The target was a VRR-NUC domain-containing protein from Burkholderia: MSATPEGKIKAKVKLLLKAFNVYQHWPVLRGEGSPTLDCNACAGGYYFTIETKAEGKRPTARQQITMGEARAAGAFVFVVSDDESLLRLKCYLEILLAPDFRGA

The starting design was a minibinder of 69 residues: NPLEILSERLKTIQRITFIIQIKRIRKLAREARRTGSKELMAKLVRSFKKAIRITNKLQNAIYDVEEMQ

Here is the predicted structure of the unmutated complex.
Amino acid sequence: MSATPEGKIKAKVKLLLKAFNVYQHWPVLRGEGSPTLDCNACAGGYYFTIETKAEGKRPTARQQITMGEARAAGAFVFVVSDDESLLRLKCYLEILLAPDFRGA
Amino acid sequence: NPLEILSERLKTIQRITFIIQIKRIRKLAREARRTGSKELMAKLVRSFKKAIRITNKLQNAIYDVEEMQ
Repeated sequence: MSATPEGKIKAKVKLLLKAFNVYQHWPVLRGEGSPTLDCNACAGGYYFTIETKAEGKRPTARQQITMGEARAAGAFVFVVSDDESLLRLKCYLEILLAPDFRGA
Repeated sequence: NPLEILSERLKTIQRITFIIQIKRIRKLAREARRTGSKELMAKLVRSFKKAIRITNKLQNAIYDVEEMQ
């Protein structure tokens, strides 16, 4: 059960991505392996990655390095920490997945 | 409290900036999709990434101010 503030944000992001039929992968880390952000996703032919944080918390220095690497590789990189940043993510998905953007 | 006022002003700027950027990106996206232009599509992607980065920079400034409290 994800009762922590960050876990609550993750649950909201998962539901939003599901509503838009986004392919989403949430890696499980046990203190091993390469650093990664919380979610890898694909929608409309675009790869993006999402870091979720409890409100008032910023990405760590390690996570900022990972974000930079993802950006350099061409990914969209989002940080979601509250209802406003979640709304911004929703607006971004609406743009990427709008039917008229696909209907050519 | 001056720090709370600054934090609220930054949040207001972030909201306004996002609205302006999304309106511009939506217009560009419609034109890129309508024409099928690879050049406009590349511009759309660059503009989208820039908008996201600007939003993140504003969020970091908000964090900096809030951590002073």

The site centred on a hydrophobic patch formed by the target's strand residues Phe76 and Phe78 and helix residues Tyr92, Ile95 and Leu96. Around it lay charged target residues, including Arg58, Arg71, Glu84 and Arg88. The binder faced this surface with two helices.

All structures and effects described here were computed, and none was confirmed by experiment. Each candidate carried one edit to the reference, meaning the best design so far.

## Candidate 1: Y63N

Binder Tyr63, on the second helix, lay against the target's Gly56, Lys57 and Arg58 and hydrogen-bonded to its Ser81 and Lys57 backbone. Predicted binding by the Y63N variant trailed far behind that of the reference. The variant could not be placed reliably on the target, so the cause stayed open. The edit was dropped, without establishing that the position needed tyrosine.

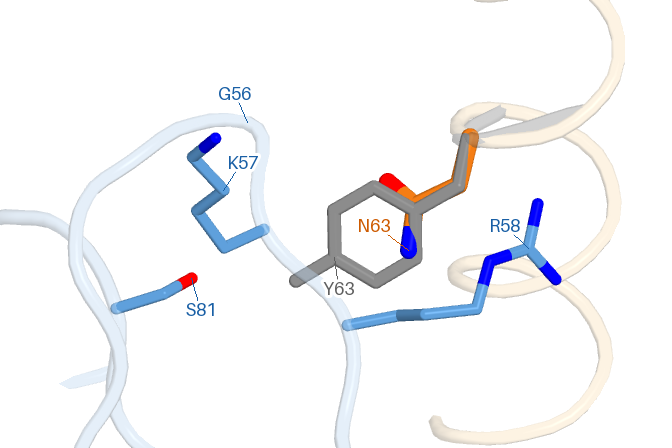
Y63N laid onto the reference's pose, with the old side chain in gray, the new one in orange, and target Gly56, Lys57, Arg58 and Ser81 in blue. The close-ups each come from a single predicted structure, whose polar contacts are dashed; a bond that most other predictions lack is treated as absent in the text.

## Candidate 2: I52V

On the second helix, binder Ile52 touched the target's Phe76, Phe78 and Tyr92. I52V was flagged as probably indistinguishable from the reference and was not kept. Valine, one carbon shorter, lost Phe76 but still reached the other rings, which apparently sufficed.

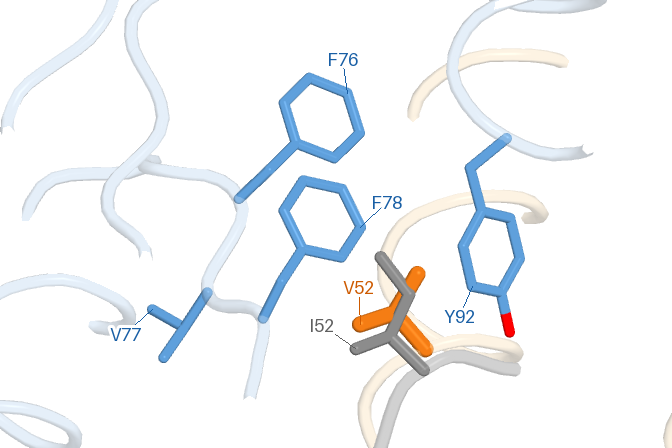
I52V with target Phe76, Val77, Phe78 and Tyr92.

## Candidate 3: I25L

Binder Ile25, on the first helix, rested on target Ile95. The model estimated that I25L boosted binding, and this candidate became the reference. Leucine met the same Ile95, while binder Arg53 gained contact with target Arg71. The local contacts did not explain the gain. One possibility is that a side chain without branching at its beta carbon sat more comfortably in this stretch of helix.

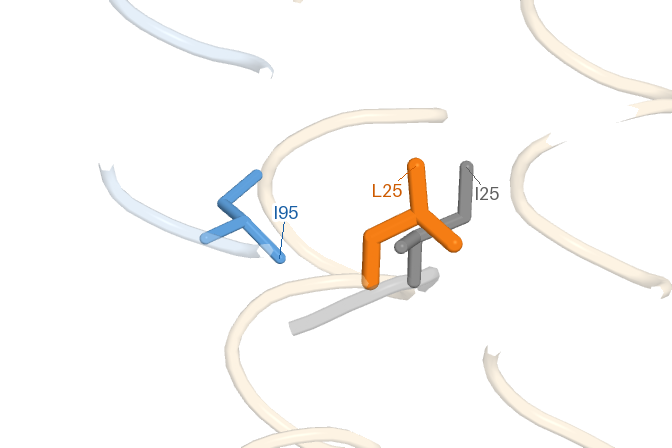
I25L beside target Ile95.

## Candidate 4: N56D

Binder Asn56, on the second helix, only grazed the target's Arg71 and Val77. Following N56D, the complex was predicted to be more stable, and the edit was carried forward. Aspartate formed a salt bridge with target Arg71, although binder Ile52 lost contact with target Phe76. Since asparagine and aspartate are nearly the same size, the charge was the likely cause. It may also have eased repulsion between binder Arg53 and target Arg71.

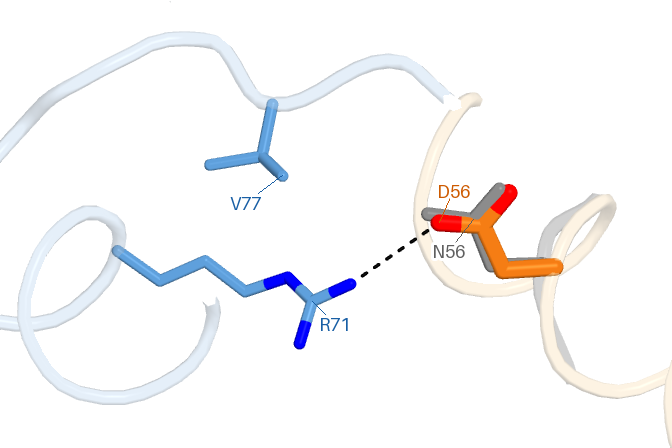
N56D with target Arg71 and Val77.

## Candidate 5: L25M

Binder Leu25 lay against target Ile95. For L25M, the predicted call was essentially no change in binding, so leucine stayed. Methionine reached target Tyr92 as well as Ile95, and binder Leu44 also met Ile95. The extra packing may have been offset by the cost of ordering a more flexible side chain.

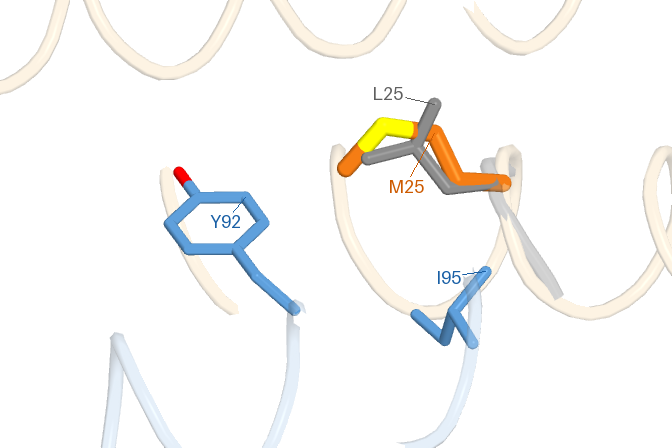
L25M with target Tyr92 and Ile95.

## Candidate 6: I52W

Binder Ile52 now touched the target's Phe78 and Tyr92. I52W was expected to make a looser binder than the reference and was set aside. Tryptophan kept those partners, added target Arg71, Phe76 and Val77, and hydrogen-bonded to the Val77 backbone. Binder Thr55 also gained a hydrogen bond to target Tyr92, and binder Tyr63 met target Pro59.

Against this, binder Ile22 left target Tyr92, binder Arg53 stopped packing against target Arg71, and binder Lys49 lost its hydrogen bond to the backbone of target Gly74. The bulky ring probably shifted an interface that accommodated isoleucine or valine more easily.

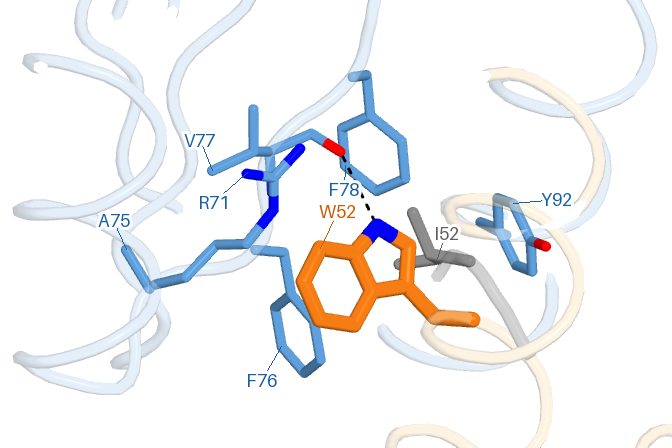
I52W among target Arg71, Phe76, Val77, Phe78 and Tyr92.

## Candidate 7: R15L

Binder Arg15, on the first helix, formed a salt bridge with target Glu84. Computed binding by the R15L variant resembled that of the reference, which was retained. Leucine made no consistent contact with the target. The bridge therefore seemed to contribute little, as often happens when water competes for both charges.

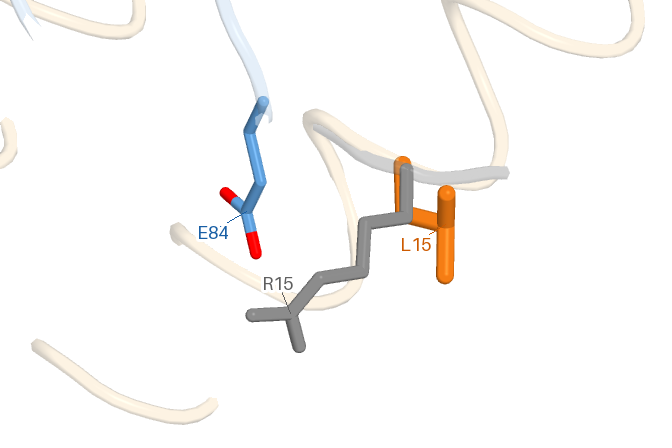
R15L with target Glu84.

## Candidate 8: N60E

Binder Asn60, on the second helix, lightly brushed target Arg58. The prediction marked N60E as probably level with the reference, and it was not adopted. Glutamate did form a salt bridge with Arg58. However, binder Asp64 and Glu67 already paired with that arginine, so another acid may have been redundant.

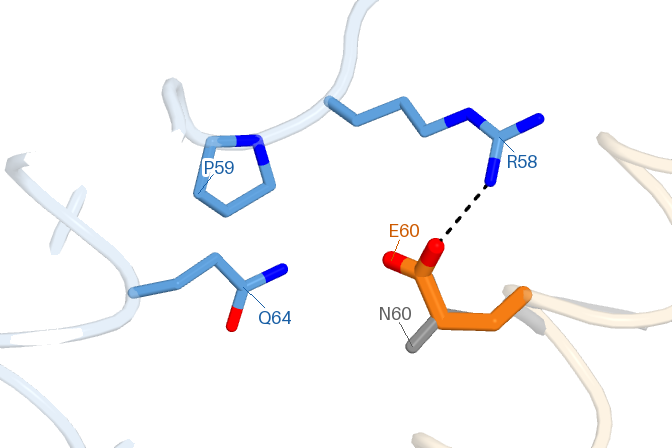
N60E with target Arg58, Pro59 and Gln64.

## Candidate 9: F48I

Binder Phe48, on the second helix, sat in the central patch against the target's Phe76, Tyr92, Ile95 and Leu96. By the model's estimate, F48I strengthened binding, and the edit joined the reference.

Isoleucine gave up Ile95 but kept the other partners. Meanwhile binder Leu25 and Ala51 gained contact with target Tyr92, and binder Leu44 with target Ile95. A smaller hydrophobic side chain plausibly let both helices settle more closely on the patch.

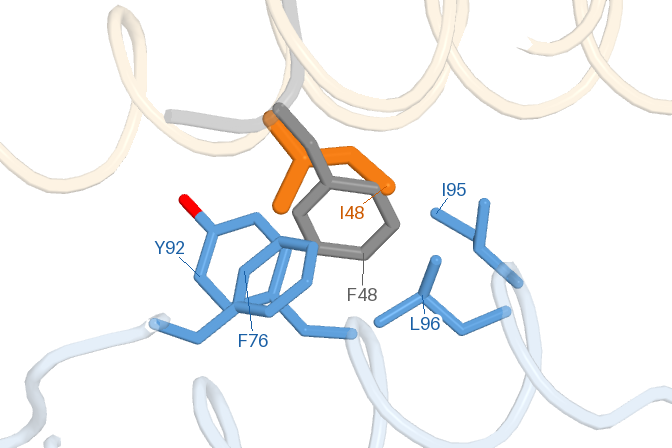
F48I among target Phe76, Tyr92, Ile95 and Leu96.

## Candidate 10: A29I

Binder Ala29, on the first helix, scarcely reached target Ile95. After A29I, the modelled complex was about equally stable, and alanine stayed. Isoleucine made fuller contact with Ile95, but binder Ile22, Leu25 and Leu44 already surrounded that residue, perhaps leaving little surface to bury.

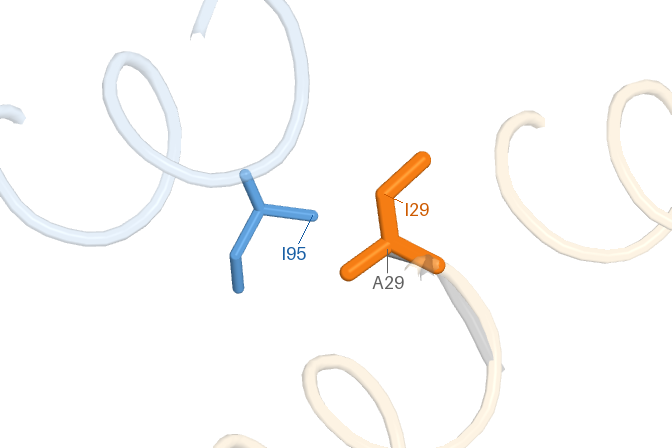
A29I beside target Ile95.

## Candidate 11: M41E

Binder Met41, on the second helix, made only glancing contact with target Tyr46. The predicted call for M41E was a large reduction in binding, and the edit was discarded. No dependable bound arrangement emerged, and so slight a contact did not explain so large a change. A charge may have been costly near the hydrophobic patch, or may have disturbed the binder's own packing.

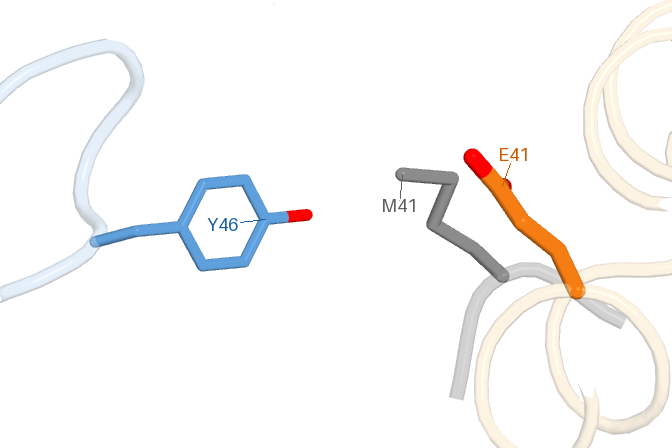
M41E laid onto the reference's pose, beside target Tyr46.

## Candidate 12: F18T

Binder Phe18, on the first helix, lay across the target's Arg88, Cys91 and Tyr92. F18T was predicted to make the binder neither tighter nor looser and was not kept. Threonine retained only Arg88, while binder Arg26 gained a salt bridge with target Glu94 and binder Tyr63 packed against target Lys57. Either these gains compensated, or the ring had contributed little.

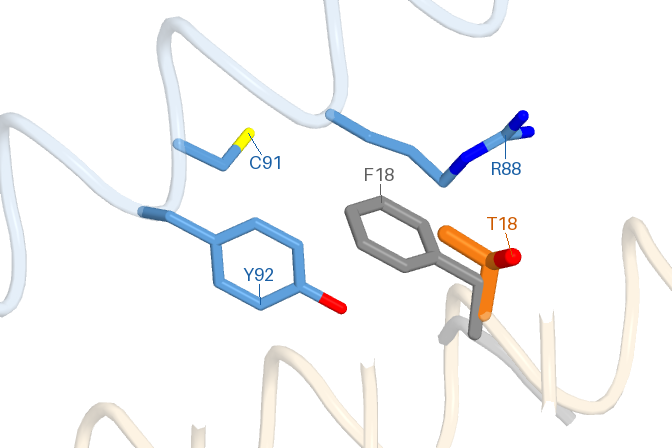
F18T with target Arg88, Cys91 and Tyr92.

## Candidate 13: Y63D

In the current reference, binder Tyr63 touched the target's Gly56 and Arg58 and hydrogen-bonded to its Lys57 backbone. Predicted binding by the Y63D variant was close to that of the reference, so tyrosine remained. Aspartate kept only a packing contact with Arg58.

The ring was thus dispensable here, although the similarly sized asparagine had fared far worse. A negative charge may have suited this positive target loop, but no salt bridge appeared. The two edits were also made in different references, so charge was not isolated as the cause.

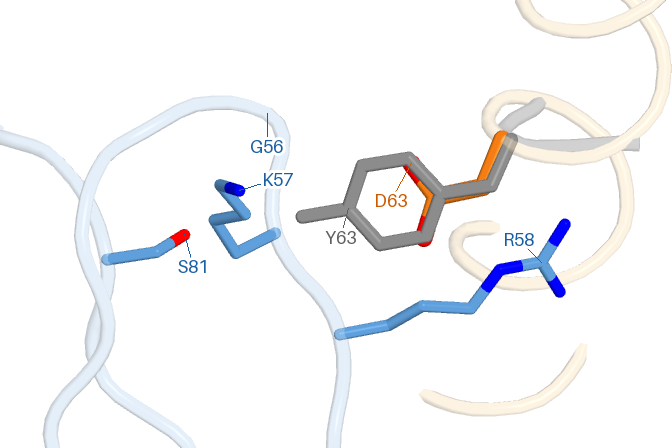
Y63D with target Gly56, Lys57, Arg58 and Ser81.

## Candidate 14: L25E

Binder Leu25 now rested on the target's Tyr92 and Ile95. The model flagged L25E as probably equivalent to the reference, which stood. Glutamate hardly reached either residue. Binder Ala51 lost target Tyr92, while binder Tyr63 gained packing against target Lys57.

Hydrophobic contact at position 25 therefore seemed unnecessary. Leucine, methionine and glutamate all favor helices and lack isoleucine's beta branch, which may explain their similar showing.

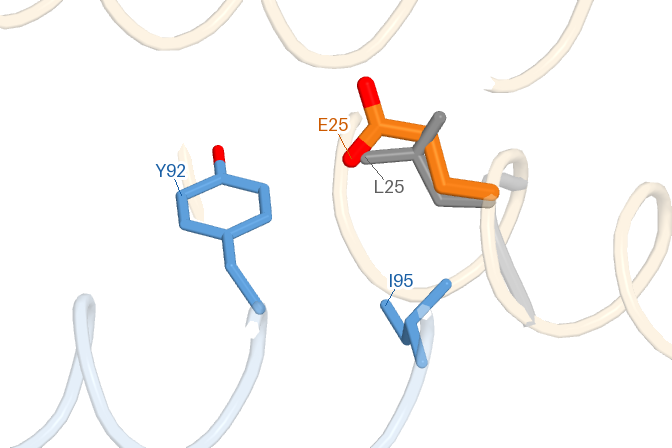
L25E with target Tyr92 and Ile95.

## Candidate 15: N60D

Binder Asn60 still just skimmed target Arg58. The model estimated that N60D left binding about the same, and asparagine was retained. Aspartate formed a salt bridge with Arg58, as glutamate had. Neither length of acid helped, which supported the idea that this arginine already had enough partners.

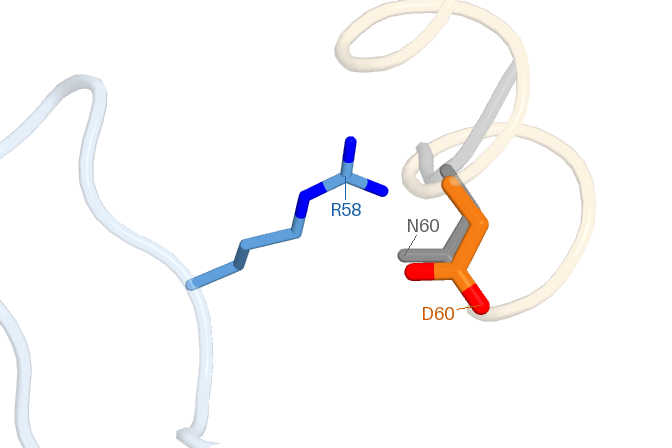
N60D beside target Arg58.

## Candidate 16: M41L

Binder Met41 remained in marginal contact with target Tyr46. Following M41L, the computed complex was about as stable as before, and the edit was not taken up. Leucine touched Tyr46 just as lightly. Set beside the glutamate result, this suggested that nonpolar character mattered more here than exact shape.

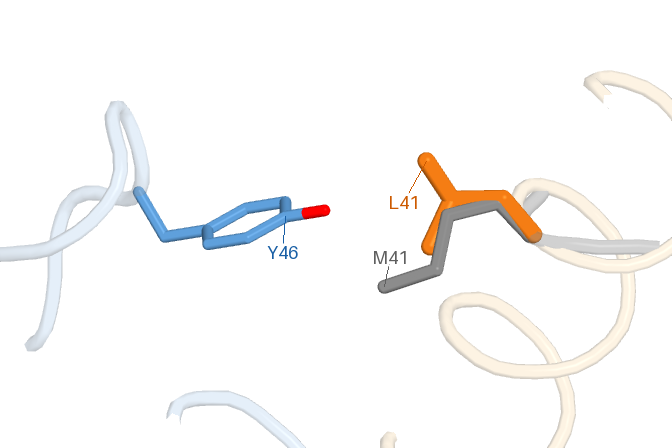
M41L beside target Tyr46.

## The best design and its interface

The best design carried I25L, N56D and F48I: NPLEILSERLKTIQRITFIIQIKRLRKLAREARRTGSKELMAKLVRSIKKAIRITDKLQNAIYDVEEMQ

Its predicted binding was far better than that of the starting design, and its interface was modelled with confidence.

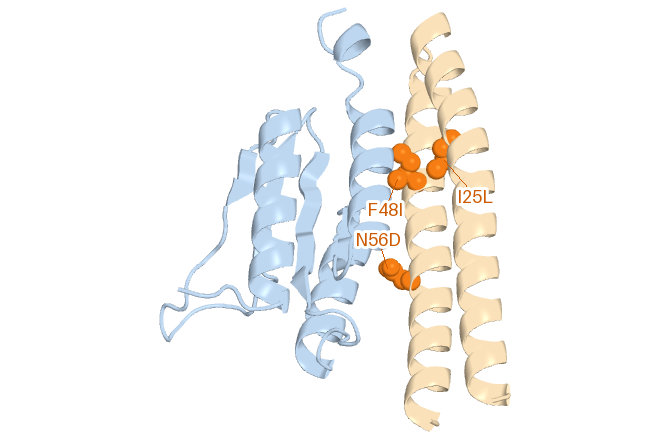
The whole final complex, with the target in pale blue, the binder in pale orange, and side chains that differ from the start as orange spheres.

The predictions favored compact hydrophobic side chains over the target's Phe76, Phe78, Tyr92 and Leu96: isoleucine at binder position 48, and isoleucine or valine at 52. Binder Ile22, Leu44, Val45 and Ala51 added packing around them but were never varied. Binder position 25 appeared to prefer a helix-forming residue without a beta branch, and position 41 a nonpolar one such as methionine or leucine.

At the charged rim, the predictions favored aspartate at binder position 56, facing target Arg71. Target Arg58 was already served by binder Asp64 and Glu67, and a further acid at position 60 brought no clear gain. Binder position 63 accepted tyrosine or aspartate, while positions 15, 18 and 29 tolerated the edit tried at each.

The choices to avoid in the binder, according to the predictions, were bulky aromatic rings at 48 and 52, glutamate at 41 and, at least in the starting sequence, asparagine at 63.